# Fitting a nanobody to heme utilization protein HuvX

A methionine projects from a loop of heme utilization protein HuvX, flanked by a phenylalanine and a lysine. Its flexible, nonpolar side chain lies against the starting nanobody (VHH). All structures here are computed, and every gain or loss in binding is a prediction, not a measurement.

Target sequence: MVEKQSHLANLAAYMQTNPEELLEKIAQDHHVTLTQVIQALPGAKIVDGSHFDAIWDEVTTWGEVLFLIHTGDVIAEISGELPSGSHSQKYFNLRHQKGLSGHIKAEHCQHIAFIERNFMKMSTASMIFLNHMGQAMFKIFVGRDEKHQLKADQLEKFRALAKKIN

Starting nanobody: QVQLQESGGGLVQAGGSLRLSCAASGFTISDYIMGWYRQAPGKEREFVAAITTDDIINYADSVKGRFTISRDNAKNTVYLQMNSLKPEDTAVYYCAAASAQSQYGLIYWGQGTQVTVSS

Folding the sequences together gives this model.
Amino acid sequence: MVEKQSHLANLAAYMQTNPEELLEKIAQDHHVTLTQVIQALPGAKIVDGSHFDAIWDEVTTWGEVLFLIHTGDVIAEISGELPSGSHSQKYFNLRHQKGLSGHIKAEHCQHIAFIERNFMKMSTASMIFLNHMGQAMFKIFVGRDEKHQLKADQLEKFRALAKKIN
Amino acid sequence: QVQLQESGGGLVQAGGSLRLSCAASGFTISDYIMGWYRQAPGKEREFVAAITTDDIINYADSVKGRFTISRDNAKNTVYLQMNSLKPEDTAVYYCAAASAQSQYGLIYWGQGTQVTVSS
Repeated sequence: MVEKQSHLANLAAYMQTNPEELLEKIAQDHHVTLTQVIQALPGAKIVDGSHFDAIWDEVTTWGEVLFLIHTGDVIAEISGELPSGSHSQKYFNLRHQKGLSGHIKAEHCQHIAFIERNFMKMSTASMIFLNHMGQAMFKIFVGRDEKHQLKADQLEKFRALAKKIN
Repeated sequence: QVQLQESGGGLVQAGGSLRLSCAASGFTISDYIMGWYRQAPGKEREFVAAITTDDIINYADSVKGRFTISRDNAKNTVYLQMNSLKPEDTAVYYCAAASAQSQYGLIYWGQGTQVTVSS
């Protein structure tokens, strides 16, 4: 019992330092899920996955964002406007368009996290869609301008959305 | 396979100089933001210096004027010239790389090289 509480306290204490490490690596190193890492991350806003449609629909209005899939073997990045989608046959089906298209098992989404982190003085702001196993399904990042800075209008919308959704 | 290998650490007297090198393999450093971090015993890893793909350089306040980051794209190597060393500069120094093309901020880390500054 004491060691169990010490491990949880260690994760919480470590995350309070805002470490510049991939959240997936922290999860691996501490033998916890990505959701548990994010729950310990200061400033993270976590909402229920039932907000999937509301969040997705809002982001379709932001212009070019970065859609990201991170598996154990692949990090895929697709820059562009987020396509609209509709539910059919147990999938959220993305409208076919140039760039990102496909099918998402939206009902597998348990949590959606809003996260701002810095790496090497490079700011990031992202929404991470988490499944019931505490793994990232995909992520959507606020886009960058030609000088590699976060688009100010999108960052404002990101923060407003995080504050608005309960 | 992506690897970062630091070298050039060691023991040096206060006021002295050291030059750290970070040789990269498996990727081309000109496409990456390259940087240095350090970690002293019992402390958090802290930012030291970074150089962007556009040669914009940032330093931690504690090292400005004493440390210089540079890169040699032909040798695929990043350097940290450390002058006027102080005992508080004692730490393990880590090379790091973040893709400038990726907004994800994927970071590769080296294994670190020890720098010890004696009084």

Numbering runs sequentially along each chain, not by an antibody scheme, making that target methionine Met120. Each trial is compared with the reference, the best design so far.

## CDR2 and the methionine loop

The first trial makes the swap p.Thr52Ile in CDR2, and the predicted effect is strongly positive. Threonine has no steady target contact, whereas isoleucine rests against the target's Met122 and His148. Replacing a hydroxyl with more hydrocarbon plausibly suits the neighbouring methionine. The binder's Asn58 also gains a hydrogen bond to the target's Met120 backbone, while binder Tyr59 and Asp61 engage target Lys121. This design becomes the reference.

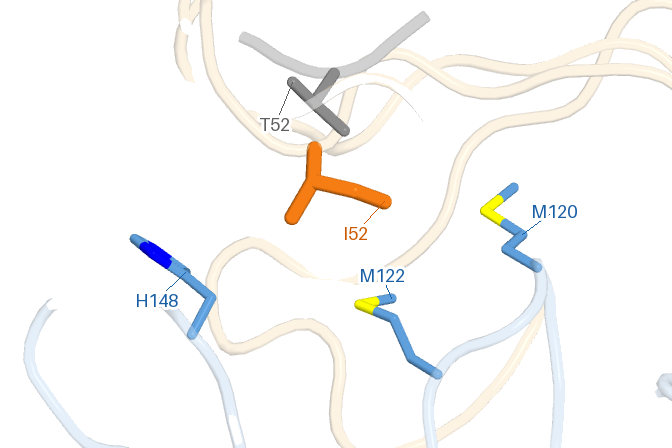
The p.Thr52Ile swap, with the old side chain gray, the new one orange, and target Met120, Met122 and His148 blue. Only one of the repeated predictions is pictured each time, with dashes for its possible hydrogen bonds; only those that persist from model to model count as bonds in the text.

## CDR3 and its neighbours along the target's strands

The swap p.Ala100Arg in CDR3 has a neutral predicted effect. Alanine makes no lasting contact, and the much longer arginine only grazes the target's His148, apparently finding no partner for its charge. The reference stays.

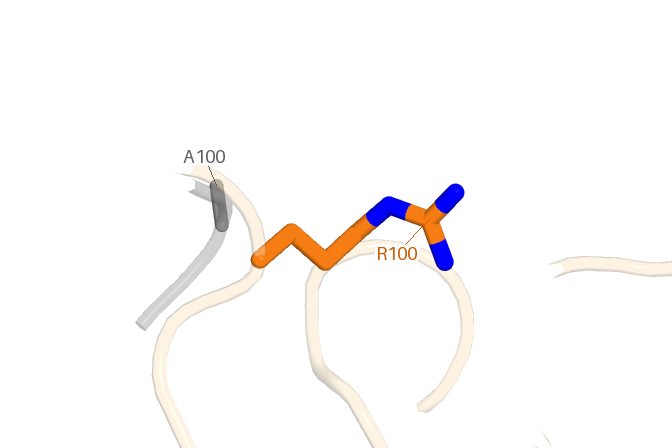
The p.Ala100Arg swap, with no target residue near enough to draw.

The next trial combines p.Ile56Arg and p.Tyr59Arg in CDR2 with p.Gly105Asp in CDR3, for a negative predicted effect. Position 56 stays against target Lys147 and adds a hydrogen bond to its backbone, while position 59 keeps its backbone bond to target Lys121. Unlike the loosely placed glycine, Asp105 bonds with the target's His70 and Lys139, but it also approaches the like-charged target Glu24. Repulsion may offset the new bonds, though no swap is isolated. None is kept.

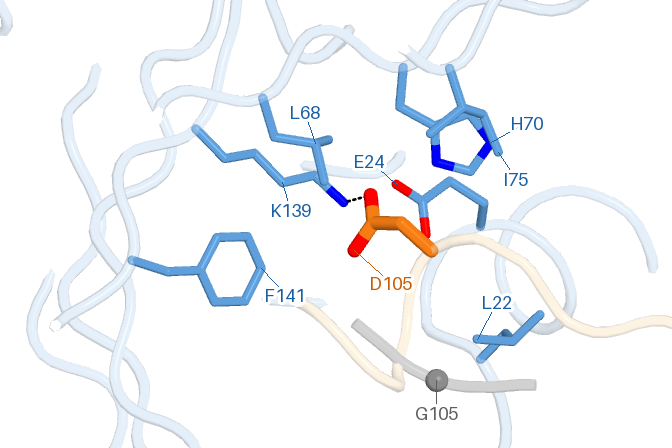
The p.Gly105Asp swap near target Glu24, Leu68, His70 and Lys139, with the old binder laid onto the new pose.

With p.Asn58Leu in CDR2 and p.Gln101Leu and p.Leu106Gly in CDR3, the predicted effect is strongly negative. Leu58 still meets target Lys121 but cannot reproduce asparagine's hydrogen bond to the target's Met120 backbone. Leu101 only brushes target Leu66 and Glu77, where glutamine sits snugly, and Gly106 gives up leucine's contact with target Phe119 and Met120. Any of these losses could contribute, and the reference stands.

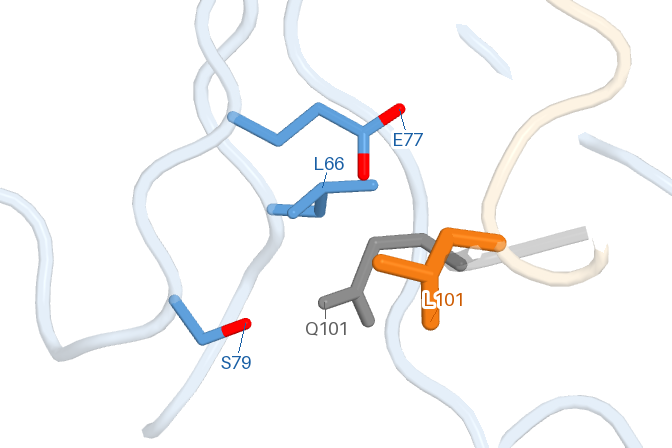
The p.Gln101Leu swap beside target Leu66, Glu77 and Ser79.

Combining p.Ile56Val in CDR2 with p.Tyr104Arg and p.Gly105Ser in CDR3 gives a negative predicted effect. In the reference, the binder's Tyr104 lies among target Leu22, Leu68 and Phe141 and hydrogen-bonds to target Glu24, His70 and Lys139. Arginine abandons that network and merely skims target Glu77 and Phe119. Valine loosens the contact with target Lys147, and serine touches as little as glycine. Losing the tyrosine is a likely cause, but an unproven one. These swaps are dropped.

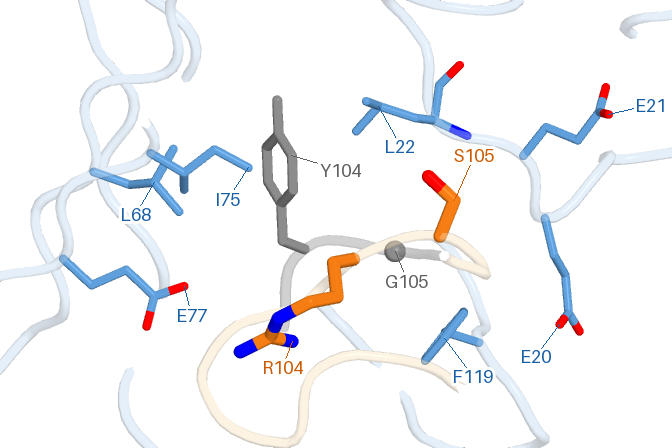
The p.Tyr104Arg and p.Gly105Ser swaps, with target Leu22, Leu68, Glu77 and Phe119.

For p.Ala100Tyr, p.Gln103Tyr and p.Tyr104Lys, all in CDR3, the predicted effect is negative. Tyr100 reaches target His148, and Tyr103 trades glutamine's contacts with target Phe141 and Val142 for target Phe119, Met122 and Thr124. Lys104 leaves the tyrosine's site and settles beside the target's Arg117, another positive charge. That may cost more than the new rings supply, although the swaps cannot be separated. The reference is unchanged.

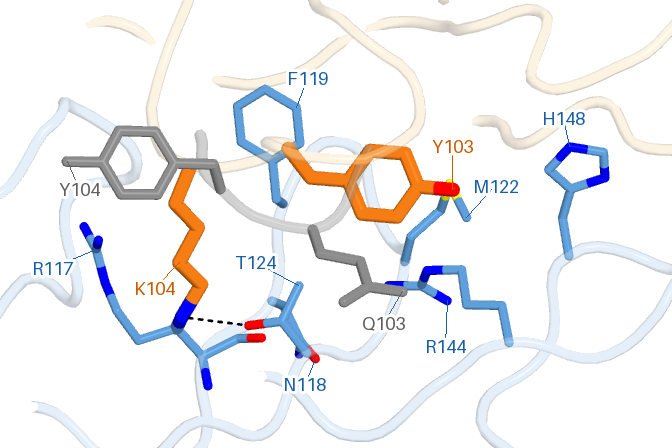
The p.Tyr104Lys and p.Gln103Tyr swaps, with target Arg117, Phe119, Met122, Thr124 and Arg144.

## CDR1 at target Met120, CDR3 at target Glu77

In CDR1, p.Ile33Ala is predicted to have a neutral effect. Isoleucine leans on the target's Met120 and Met122, while alanine scarcely reaches Met120. The binder's Ile52 and Tyr37 pick up contacts with that residue, perhaps compensating. The swap is not carried forward from this trial.

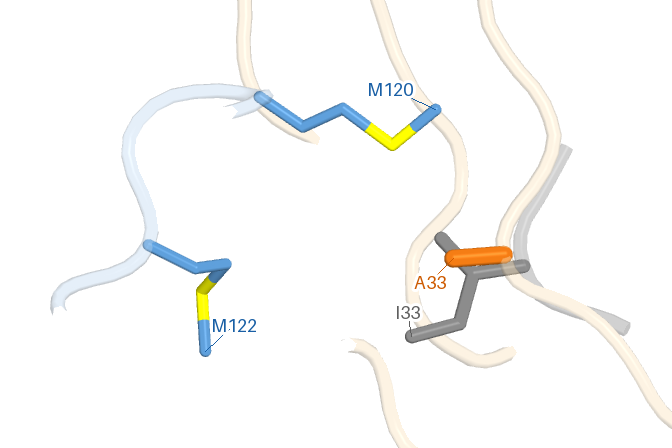
The p.Ile33Ala swap beside target Met120 and Met122.

A trial of p.Ala100Arg, p.Gln101Arg and p.Gly105Ala in CDR3 yields a positive predicted effect. Where Gln101 simply lies against target Leu66 and Glu77, Arg101 forms a salt bridge with the glutamate. Ala105 offers target Ile75 a methyl group that glycine lacks, and Arg100 has no steady partner. Elsewhere, the binder's framework Arg45 pairs with target Glu21. Because p.Ala100Arg alone is neutral, the other swaps are likelier contributors, but neither is isolated. All three enter the reference.

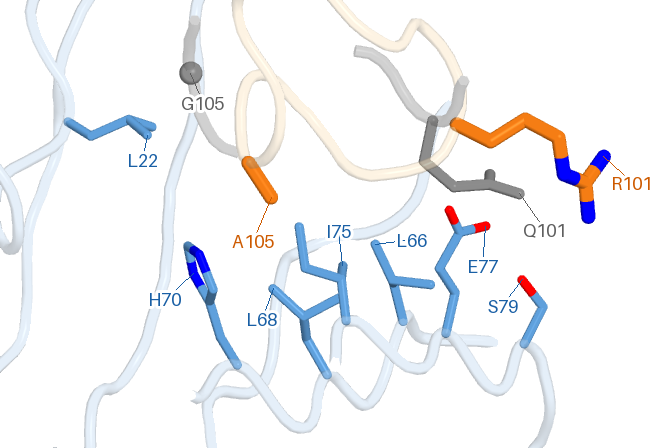
The p.Gln101Arg and p.Gly105Ala swaps, with target Leu66, His70, Ile75 and Glu77.

Next comes p.Gly35Met in CDR1, whose predicted effect is strongly negative. Glycine hardly meets the target's Met120, and methionine presses against it. However, the binder's framework Tyr37 loses its own contact with Met120 and its hydrogen bond to target Glu20. The added bulk seems to crowd out an established interaction, so glycine stays.

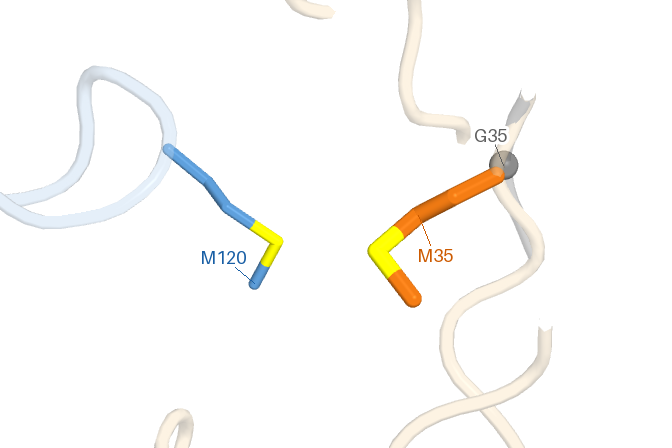
The p.Gly35Met swap beside target Met120, with the old binder laid onto the new pose.

Tried on the current reference, p.Ile33Ala has a positive predicted effect. Here isoleucine contacts only the target's Met120, and alanine all but lets go of it. Meanwhile, the binder's Ile56 and Tyr104 both gain contact with target Met122. The smaller residue may let them settle closer, which suggests that a swap's value depends on the surrounding loops. Ala33 joins the reference.

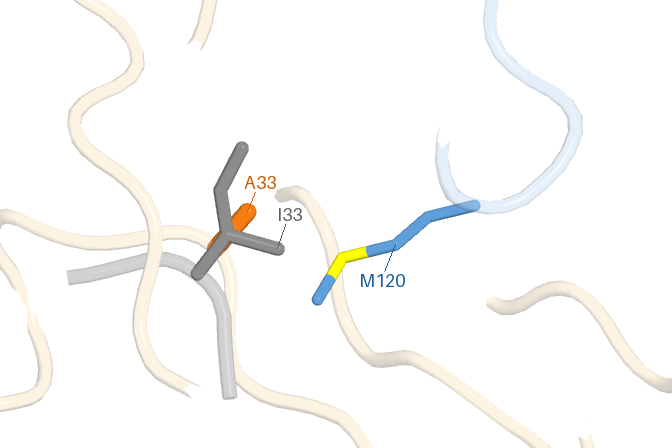
The p.Ile33Ala swap beside target Met120.

For p.Arg101Lys in CDR3, the predicted effect is neutral. Arginine holds a salt bridge with target Glu77, whereas lysine only brushes that residue and target Leu66. The contacts do not explain why losing the bridge costs so little, though a nearby positive charge may suffice. Arginine is retained.

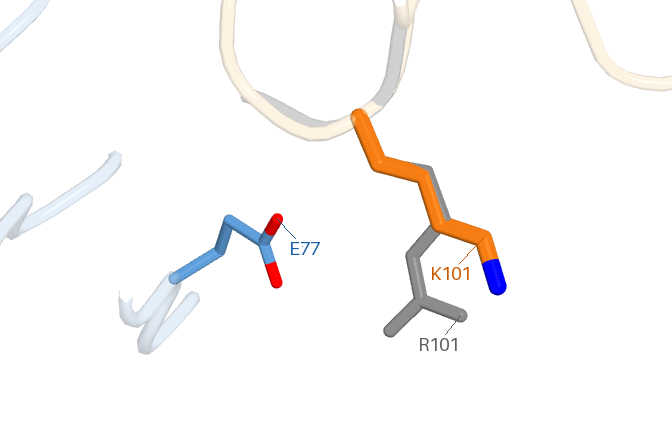
The p.Arg101Lys swap beside target Glu77.

## Around target Phe119 and Met122

The CDR3 swap p.Ala98Val produces a negative predicted effect. Alanine sits against the target's Phe119, while valine meets target Met120 instead. The space by the aromatic ring may fit a methyl group better than a branched side chain. The reference keeps alanine.

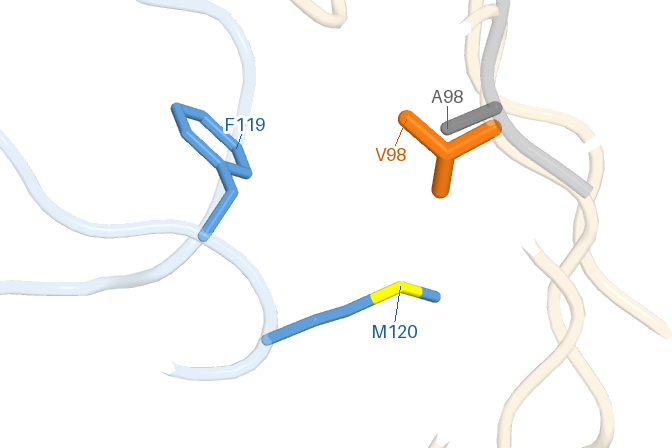
The p.Ala98Val swap, with target Phe119 and Met120.

With p.Tyr104Phe in CDR3, the predicted effect is neutral. In this reference, the binder's Tyr104 occupies a different site than before, lying on target Phe119, Met122 and Thr124 and hydrogen-bonding to target His148. Phenylalanine preserves the ring contacts without the bond, so the hydroxyl appears dispensable in this pose. Tyrosine remains.

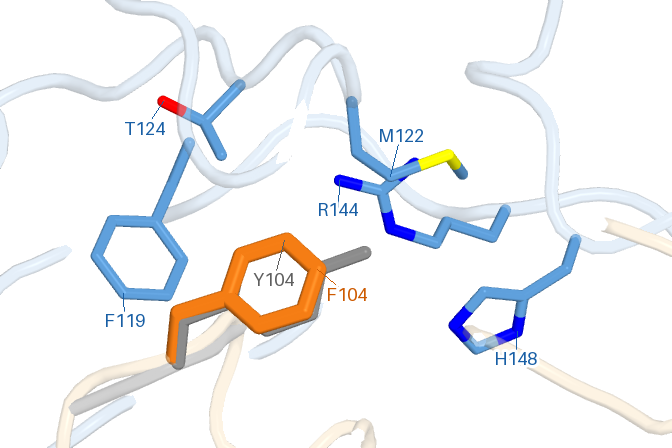
The p.Tyr104Phe swap, with target Phe119, Met122, Thr124 and His148.

The predicted effect of p.Leu106Val, also in CDR3, is strongly negative. Leucine reaches target Ile75, but the shorter valine lies against target Phe119. The salt bridge from binder Arg45 to target Glu21 disappears, as do the contacts of binder Ile56 with target Met122 and binder Gln103 with target Leu66. Leucine's length and shape may help seat the whole interface, and it is kept.

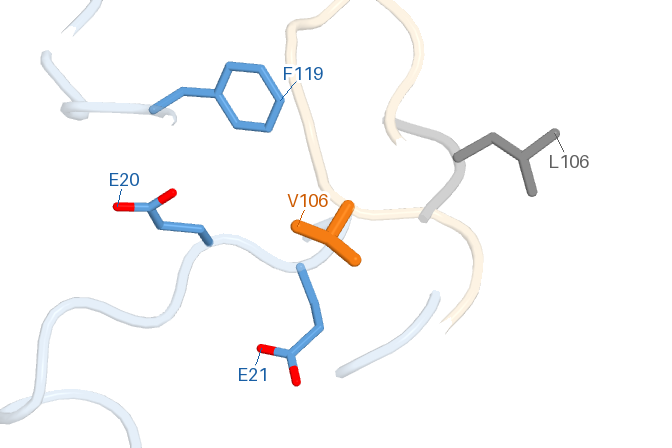
The p.Leu106Val swap near target Glu20, Glu21 and Phe119, with the old binder laid onto the new pose.

In CDR2, p.Ile52Arg has a negative predicted effect. Isoleucine touches both Met120 and Met122 of the target. Arginine keeps Met122 and hydrogen-bonds to the target's Lys147 backbone, but it loses Met120, and the binder's Asn58 loses its bond there too. Like the comparison with threonine, this suggests a preference for a nonpolar side chain. Isoleucine stays.

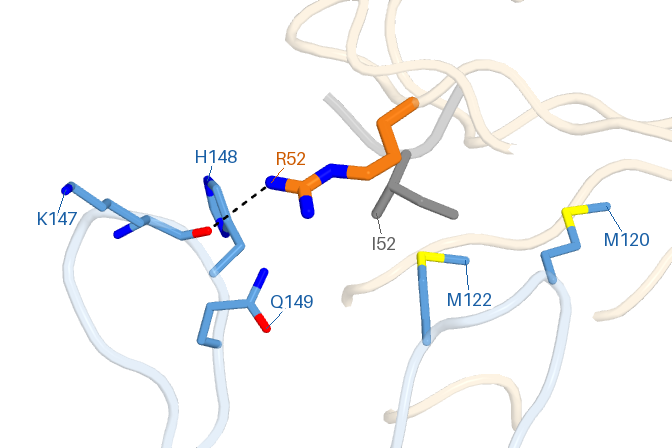
The p.Ile52Arg swap, with target Met120, Met122, Lys147 and His148.

## The whole interface

The best design carries p.Ile33Ala, p.Thr52Ile, p.Ala100Arg, p.Gln101Arg and p.Gly105Ala. Relative to the start, their combined predicted effect is strongly positive.

Final nanobody: QVQLQESGGGLVQAGGSLRLSCAASGFTISDYAMGWYRQAPGKEREFVAAIITDDIINYADSVKGRFTISRDNAKNTVYLQMNSLKPEDTAVYYCAAASRRSQYALIYWGQGTQVTVSS

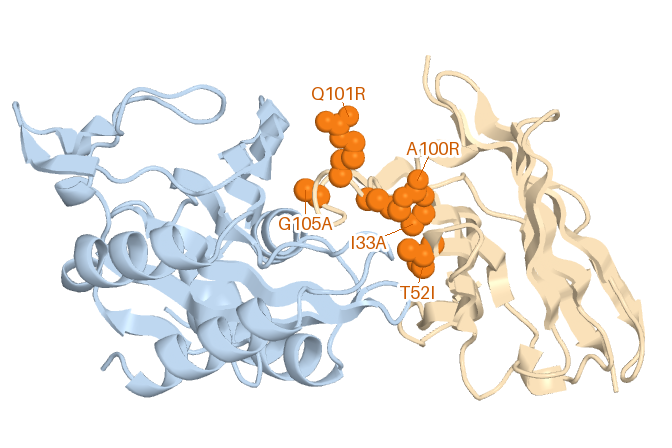
The final complex, with the target pale blue, the binder pale orange and side chains that differ from the start as orange spheres.

The predictions favor a binder that fits nonpolar side chains around the target's Phe119, Met120 and Met122 without crowding them. That means isoleucine at binder position 52, glycine at 35, alanine at 98 and, with the final CDR3, alanine at 33. They also favor leucine at 106, reaching target Ile75, and probably an aromatic ring at 104, where tyrosine and phenylalanine serve about equally.

Polar contacts complete the modelled interface: the binder's Tyr37, Arg45, Asn58 and Asp61 meet the target's Glu20, Glu21, Met120 backbone and Lys121, respectively. A positive residue at binder position 101, facing target Glu77, and alanine at 105 are favored as part of a group.

The predictions argue against methionine at binder position 35, valine at 98 or 106, and arginine at 52. Less certainly, because the evidence comes from combined swaps, they disfavor a positive charge at 104 and a negative one at 105.